The target is a universal stress protein from Pseudomonadota.

Target sequence: MYQLIIAALDGSSNSDKALREAIRIAKFSKASLTLFHIASLRDLAVEGVGLLGTHELHDQAFRDGNRVLEQARKQAVEAGVEQVQIHMAESWDGGADMAELLVRYADSHNADLVVLGTHGRSGIAHLLLGSFAQNLLRRANCPVMVLRSEQSEFGQAE

Starting binder sequence: SLEKALKDVAEHLKKSKERYELRRKQLEKFPEEVKEELKPKFEKAEKLMKEVEEKLKKGEADKEKREEIAKILEQIGVALWNAKNFLEAKNQ

In silico complex, binder last:
Amino acid sequence: MYQLIIAALDGSSNSDKALREAIRIAKFSKASLTLFHIASLRDLAVEGVGLLGTHELHDQAFRDGNRVLEQARKQAVEAGVEQVQIHMAESWDGGADMAELLVRYADSHNADLVVLGTHGRSGIAHLLLGSFAQNLLRRANCPVMVLRSEQSEFGQAE
Amino acid sequence: SLEKALKDVAEHLKKSKERYELRRKQLEKFPEEVKEELKPKFEKAEKLMKEVEEKLKKGEADKEKREEIAKILEQIGVALWNAKNFLEAKNQ
């Protein structure tokens, strides 16, 4: 029986499927659901003109994450999940750093399941795991559920 | 071009100071536990901003410290947002 489920969300269609499945499981199990988003922050440009956009870039990433998490919270609450929490982490690097942030959160909160989607590309590419999912599977200490896109892949586009 | 680069650094420092003060004001509304948890980050950001300001007066730019200031300020912002949402969830 699950007590705490984490859904990793980025606002993509794959992440939407992960959200729906996490909601279903949380309802059935009467588990707490944490909606987890990682704001991907770029290296700061500090030589000349690019420096002035640093806080604005972070503000955009933060607003996007806030939107994703608030929409997901509303959906989970409307679906009847009784205990919903949202959480944002920040990453300055790519998938290995993002996976570590989630693993540390999951471990410190004794999560029972982590649910995420893959970034399905197209055609054959949609059979591959993204860097985040691969790194998470290597490091996680709890069960991980990875959901692939079931939506049509028009012409096997990549 | 050197004068423009130093002007851009000065403007970035000004924006960082404004962000710092915003975070300080946001923090005032949080429980003491949150204030104590974030106190070291505020202190480090303030120290680094003073060091960058002093070097700027000497015509020096310190990329590493400016990057660290920005990182700390964003870490504070995310931490405050998470704390707000945690507290709101407890009141459900």

All structures and binding effects described here are computed predictions, not laboratory measurements.

The first round makes the change p.Trp81Leu in binder helix 3, where the tryptophan lies against target Phe62, Asn66, Leu69, Ile86 and Met88. Predicted binding moves downward, and the starting sequence remains the working design. The variant cannot be placed reliably on the target; leucine is probably too small to cover this largely nonpolar patch.

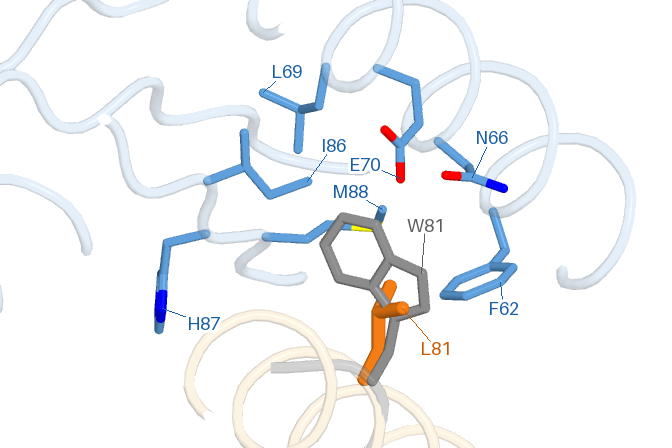
The change p.Trp81Leu is laid onto the earlier pose, with the old side chain gray, the new one orange, and target residues, including Phe62, Leu69 and Met88, blue. In every panel, a dashed line is a polar contact in that particular model; some don't hold up in repeat predictions, and the text doesn't count them.

The next round, p.Gln75Tyr, replaces a helix 3 glutamine that only grazes target Glu90. Predicted affinity stays about the same, and the change is not kept. Tyr75 forms a backbone hydrogen bond with Glu90, and binder His12 meets target Leu52, but these contacts seem to add little.

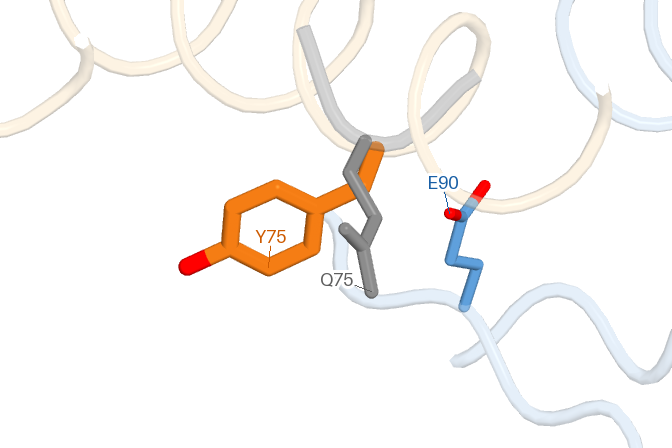
The change p.Gln75Tyr is shown beside target Glu90.

Three helix 3 changes come together in p.Val78Lys, p.Trp81Tyr and p.Asn82Gln. Val78 touches target Met88, Trp81 covers the nonpolar patch, and Asn82 rests on target His87 while hydrogen bonding to the Met88 backbone. The variant is predicted to underperform the working design. No dependable bound arrangement emerges, and the loss cannot be assigned to any one change.

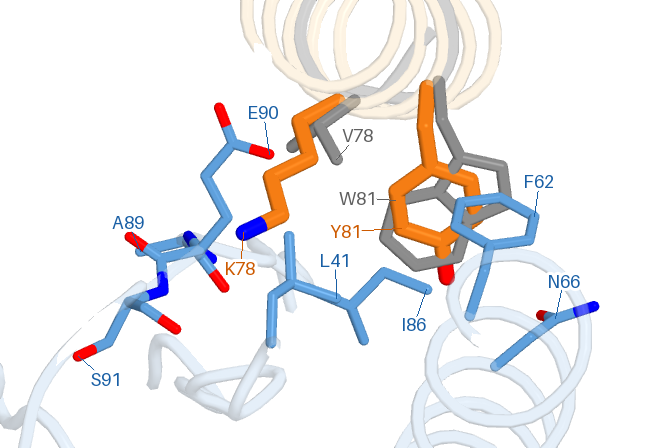
The changes p.Trp81Tyr and p.Val78Lys are laid onto the earlier pose near target Phe62, Ile86 and Glu90.

The change p.Arg66Ala shortens a helix 3 arginine that has no lasting contact with the target. Against the working design, it is predicted to give a poorer binder. The variant's placement is uncertain, and the contacts do not explain the loss.

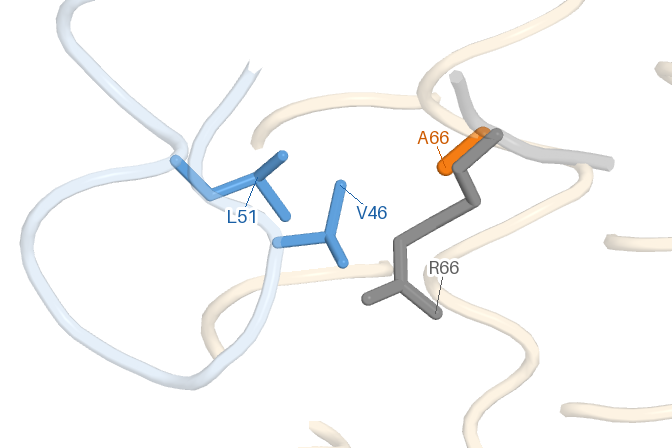
The change p.Arg66Ala is laid onto the earlier pose near target Val46 and Leu51.

Farther along helix 3, p.Phe86Glu replaces a phenylalanine that also lacks a consistent target partner. The direction of predicted binding is upward, and Glu86 enters the working design. It only brushes target Gln85, which hardly explains the gain, although a charged side chain may suit a position at the interface's edge.

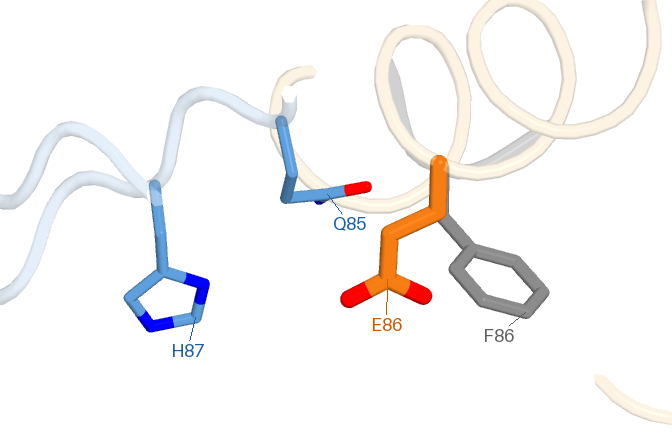
The change p.Phe86Glu is shown with target Gln85 and His87.

In p.Lys71Met, the outgoing helix 3 lysine leans on target Trp92. Predicted affinity goes up, and the change is carried forward. Met71 keeps the Trp92 contact, while binder Arg19 gains a hydrogen bond to target His55. A flexible, nonpolar chain plausibly suits the indole ring, though lysine's hydrocarbon stem offers similar packing.

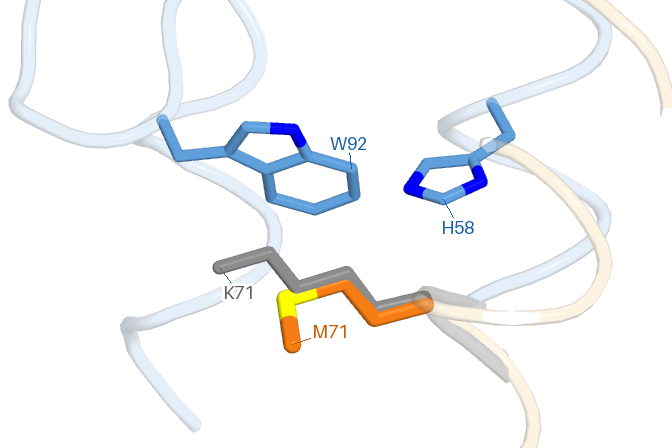
The change p.Lys71Met is shown with target His58 and Trp92.

The next round combines p.Met71Ala, p.Val78Trp and p.Ala89Ser in helix 3. Met71 touches target Trp92, Val78 touches Met88 and Glu90, and Ala89 touches Gln85. This binder is predicted to fall short of the working design. Ser89 retains Gln85, Ala71 only skims target Thr54, and Trp78 reaches target Ala39, Ala61, Phe62, Met88, Ala89 and Glu90. The binder shifts, easing a like-charge approach between its Glu74 and target Asp59 but breaking Arg19's bonds to target His55 and Asp59. The bulky tryptophan may force this shift, but its effect is not isolated.

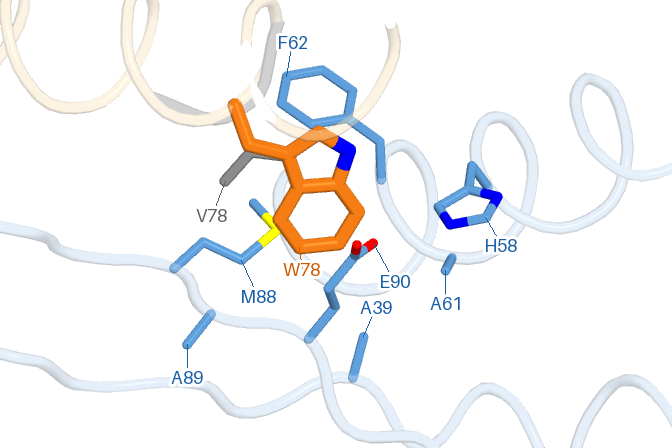
The change p.Val78Trp is shown among target residues including Ala39, Phe62, Met88 and Glu90.

The change p.Asn85Val alters a helix 3 asparagine that sits against target Ile86. It is predicted to leave a far poorer binder than the working design. No trustworthy pose is obtained. Valine lacks the polar amide and is less comfortable in a helix, and either could contribute.

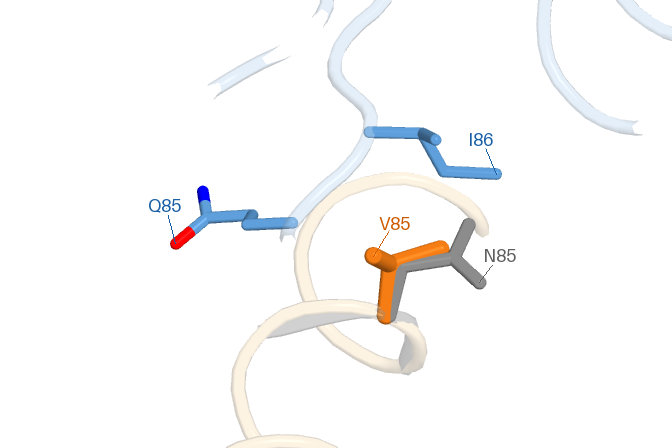
The change p.Asn85Val is laid onto the earlier pose beside target Gln85 and Ile86.

With p.Glu74Phe, the residue replaced is the helix 3 glutamate that touches target His58 and lies near the similarly charged Asp59. Predicted binding moves sharply upward, and Phe74 joins the working design. Its ring nestles among target Leu41, His58, Phe62, Glu90 and Trp92. The likely benefit is twofold: charge repulsion disappears, and an aromatic side chain fills a site lined with other rings.

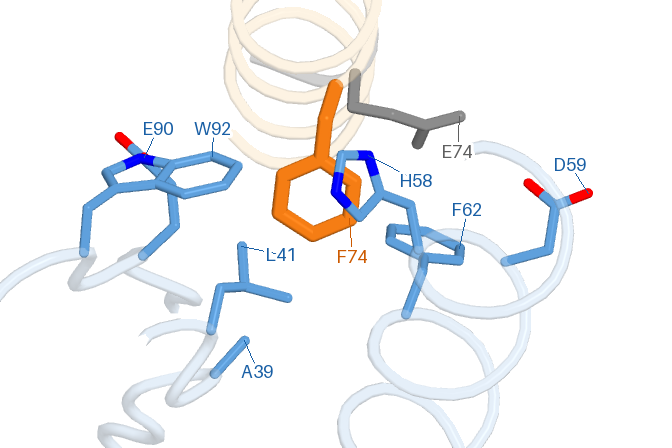
The change p.Glu74Phe is shown with target Leu41, His58, Asp59, Phe62 and Trp92.

In helix 1, p.Arg19His replaces an arginine that lies along target His55, hydrogen bonds to it and forms a salt bridge with Asp59. Predicted affinity goes down steeply. His19 holds no persistent target contact, and binder Phe74 loses target Trp92. Histidine is probably too short to reach the arginine's partners.

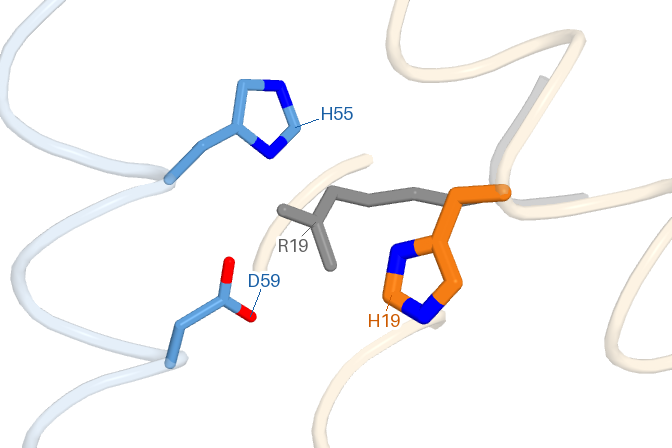
The change p.Arg19His is shown with target His55 and Asp59.

The change p.Asn85Phe returns to the binder asparagine beside target Ile86. The variant is predicted to underperform the working design by a wide margin. Phe85 touches target Glu70 and Ile86, and binder Ala70 gains a backbone hydrogen bond with target His58, but Phe74 and Trp81 lose target Trp92 and His87, respectively. Taken with the valine result, this suggests that position 85 prefers a compact polar side chain.

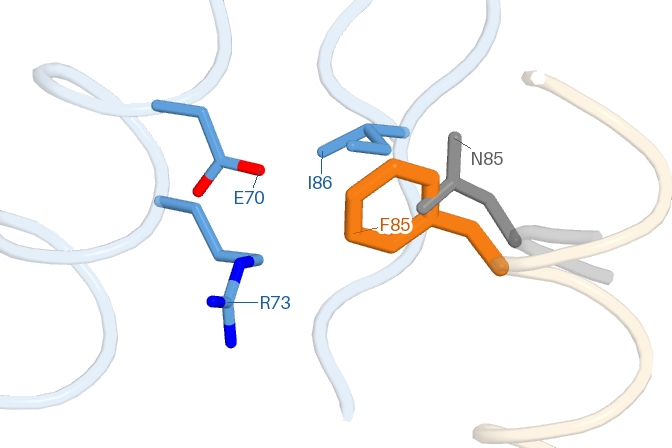
The change p.Asn85Phe is shown with target Glu70, Arg73 and Ile86.

Another round joins p.Asp8Glu in helix 1 with p.Glu67Lys and p.Met71Lys in helix 3. Of the old residues, only Met71 has a steady partner, target Trp92. Against the working design, predicted binding is essentially unchanged, and the set is not kept. Glu8 and Lys67 remain unengaged, while Lys71 preserves the Trp92 contact. Methionine's earlier advantage is not evident in this combination.

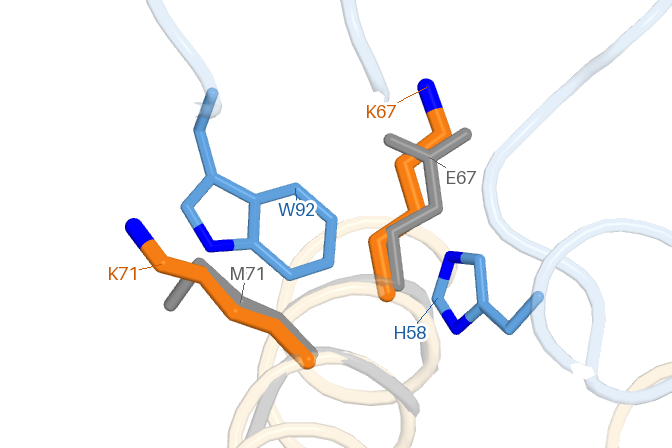
The changes p.Met71Lys and p.Glu67Lys are shown with target His58 and Trp92.

The change p.Trp81Met replaces the binder tryptophan, which now spans target Phe62, Asn66, Leu69, Ile86, His87 and Met88. The predicted direction is strongly downward. Met81 retains only Phe62 and Met88. Binder Phe74 and Val78 pick up target Ala39 and Phe62, respectively, and Ala70 gains a backbone hydrogen bond with target His58, but these apparently cannot make up for the broad indole surface.

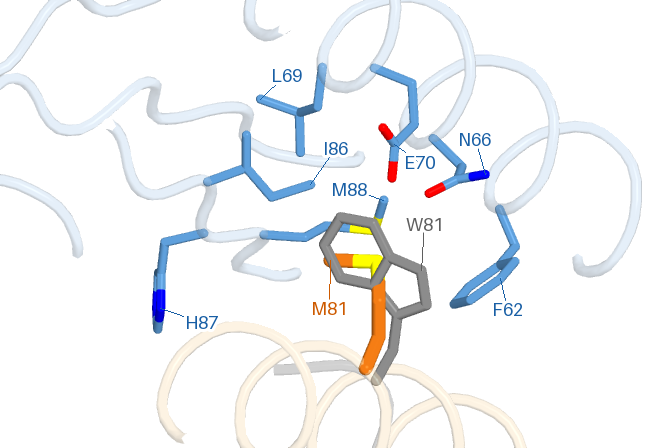
The change p.Trp81Met is shown with target Phe62, Asn66, Leu69, Ile86 and Met88.

In p.Met71Arg, the binder methionine resting on target Trp92 gives way to arginine. Predicted affinity holds roughly level, so methionine stays. Arg71 also lies against Trp92, suggesting that several long side chains can supply this contact, charged or not.

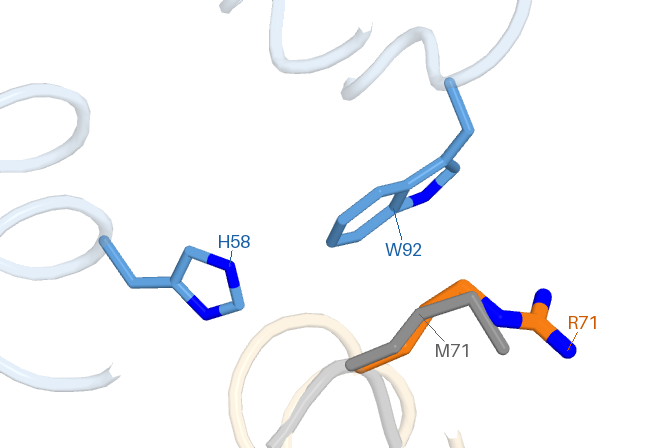
The change p.Met71Arg is shown with target His58 and Trp92.

The change p.Trp81Leu is then made in the current working design, where the tryptophan still covers the patch around target Phe62, Leu69 and Ile86. The variant is predicted to bind less well. Leu81 reaches only target Phe62 and Met88. Binder Phe74 and Val78 again pick up target Ala39 and Phe62, while Arg19 loses its hydrogen bond to target His55. Nonpolar character alone appears insufficient at position 81.

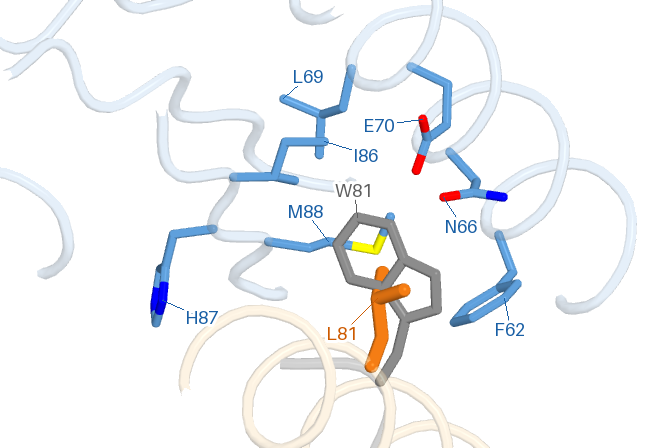
The change p.Trp81Leu is shown with target Phe62, Leu69, Ile86 and Met88.

The next round combines p.Arg19Tyr, p.Arg66Ala and p.Met71Lys. Beforehand, Arg19 bonds to target His55 and Asp59, Arg66 has no regular partner, and Met71 touches target Trp92. Against the working design, the combination is predicted to give a better binder, and all three changes are adopted. Tyr19 lies against His55 and Asp59 and hydrogen bonds to the latter, Ala66 meets target Leu51, and Lys71 keeps Trp92. In helix 1, Val9 gains target Leu51, while Asp8 and Glu11 gain Leu52. Closer seating against these leucines may explain the gain, but no single change can be credited, and p.Arg66Ala alone is unfavorable in the starting design.

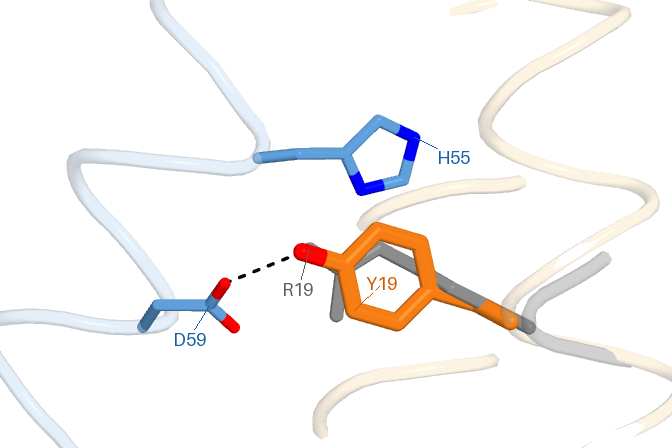
The change p.Arg19Tyr is shown with target His55 and Asp59.

The change p.His12Glu replaces a helix 1 histidine that touches target Leu51 and His55. Predicted binding shows no clear movement, and histidine is retained. Glu12 keeps only Leu51, but binder Lys15 hydrogen bonds to the target's Leu52 backbone and binder Ala70 meets His55, perhaps offsetting the lost contact.

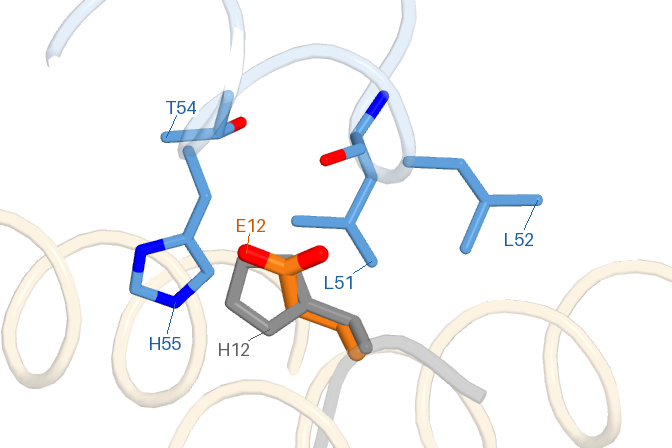
The change p.His12Glu is shown with target Leu51, Leu52, Thr54 and His55.

The best design overall carries p.Arg19Tyr, p.Arg66Ala, p.Glu74Phe and p.Phe86Glu, with position 71 back at its starting lysine. It is predicted to bind far better than the start, and its interface is modelled with confidence.

Final binder sequence: SLEKALKDVAEHLKKSKEYYELRRKQLEKFPEEVKEELKPKFEKAEKLMKEVEEKLKKGEADKEKAEEIAKILFQIGVALWNAKNELEAKNQ

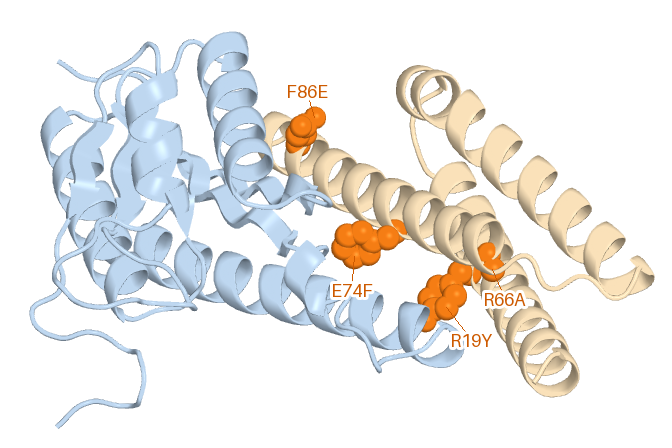
The final complex is shown with the target pale blue, the binder pale orange, and side chains that differ from the start as orange spheres.

For this target, the predictions favor a binder anchored by aromatic residues on helix 3: phenylalanine at position 74, among target Leu41, His58, Phe62 and Trp92, and tryptophan at 81, across target Phe62, Leu69, Ile86 and Met88, with a hydrogen bond to Asn66. Compact polar residues complete this face, as binder Asn82 hydrogen bonds to the target's Met88 backbone and Asn85, in the final model, to target Arg73. On helix 1, position 19 appears to need a far-reaching hydrogen bond donor, such as arginine or tyrosine, for target His55 and Asp59. Position 71 accepts several long side chains against target Trp92, and glutamate is preferred to phenylalanine at 86.

The predictions argue against a smaller residue at binder position 81, a negative charge at 74, histidine at 19, and valine or phenylalanine at 85. Larger replacements for Val78 also warrant caution, although the evidence there comes only from combined changes.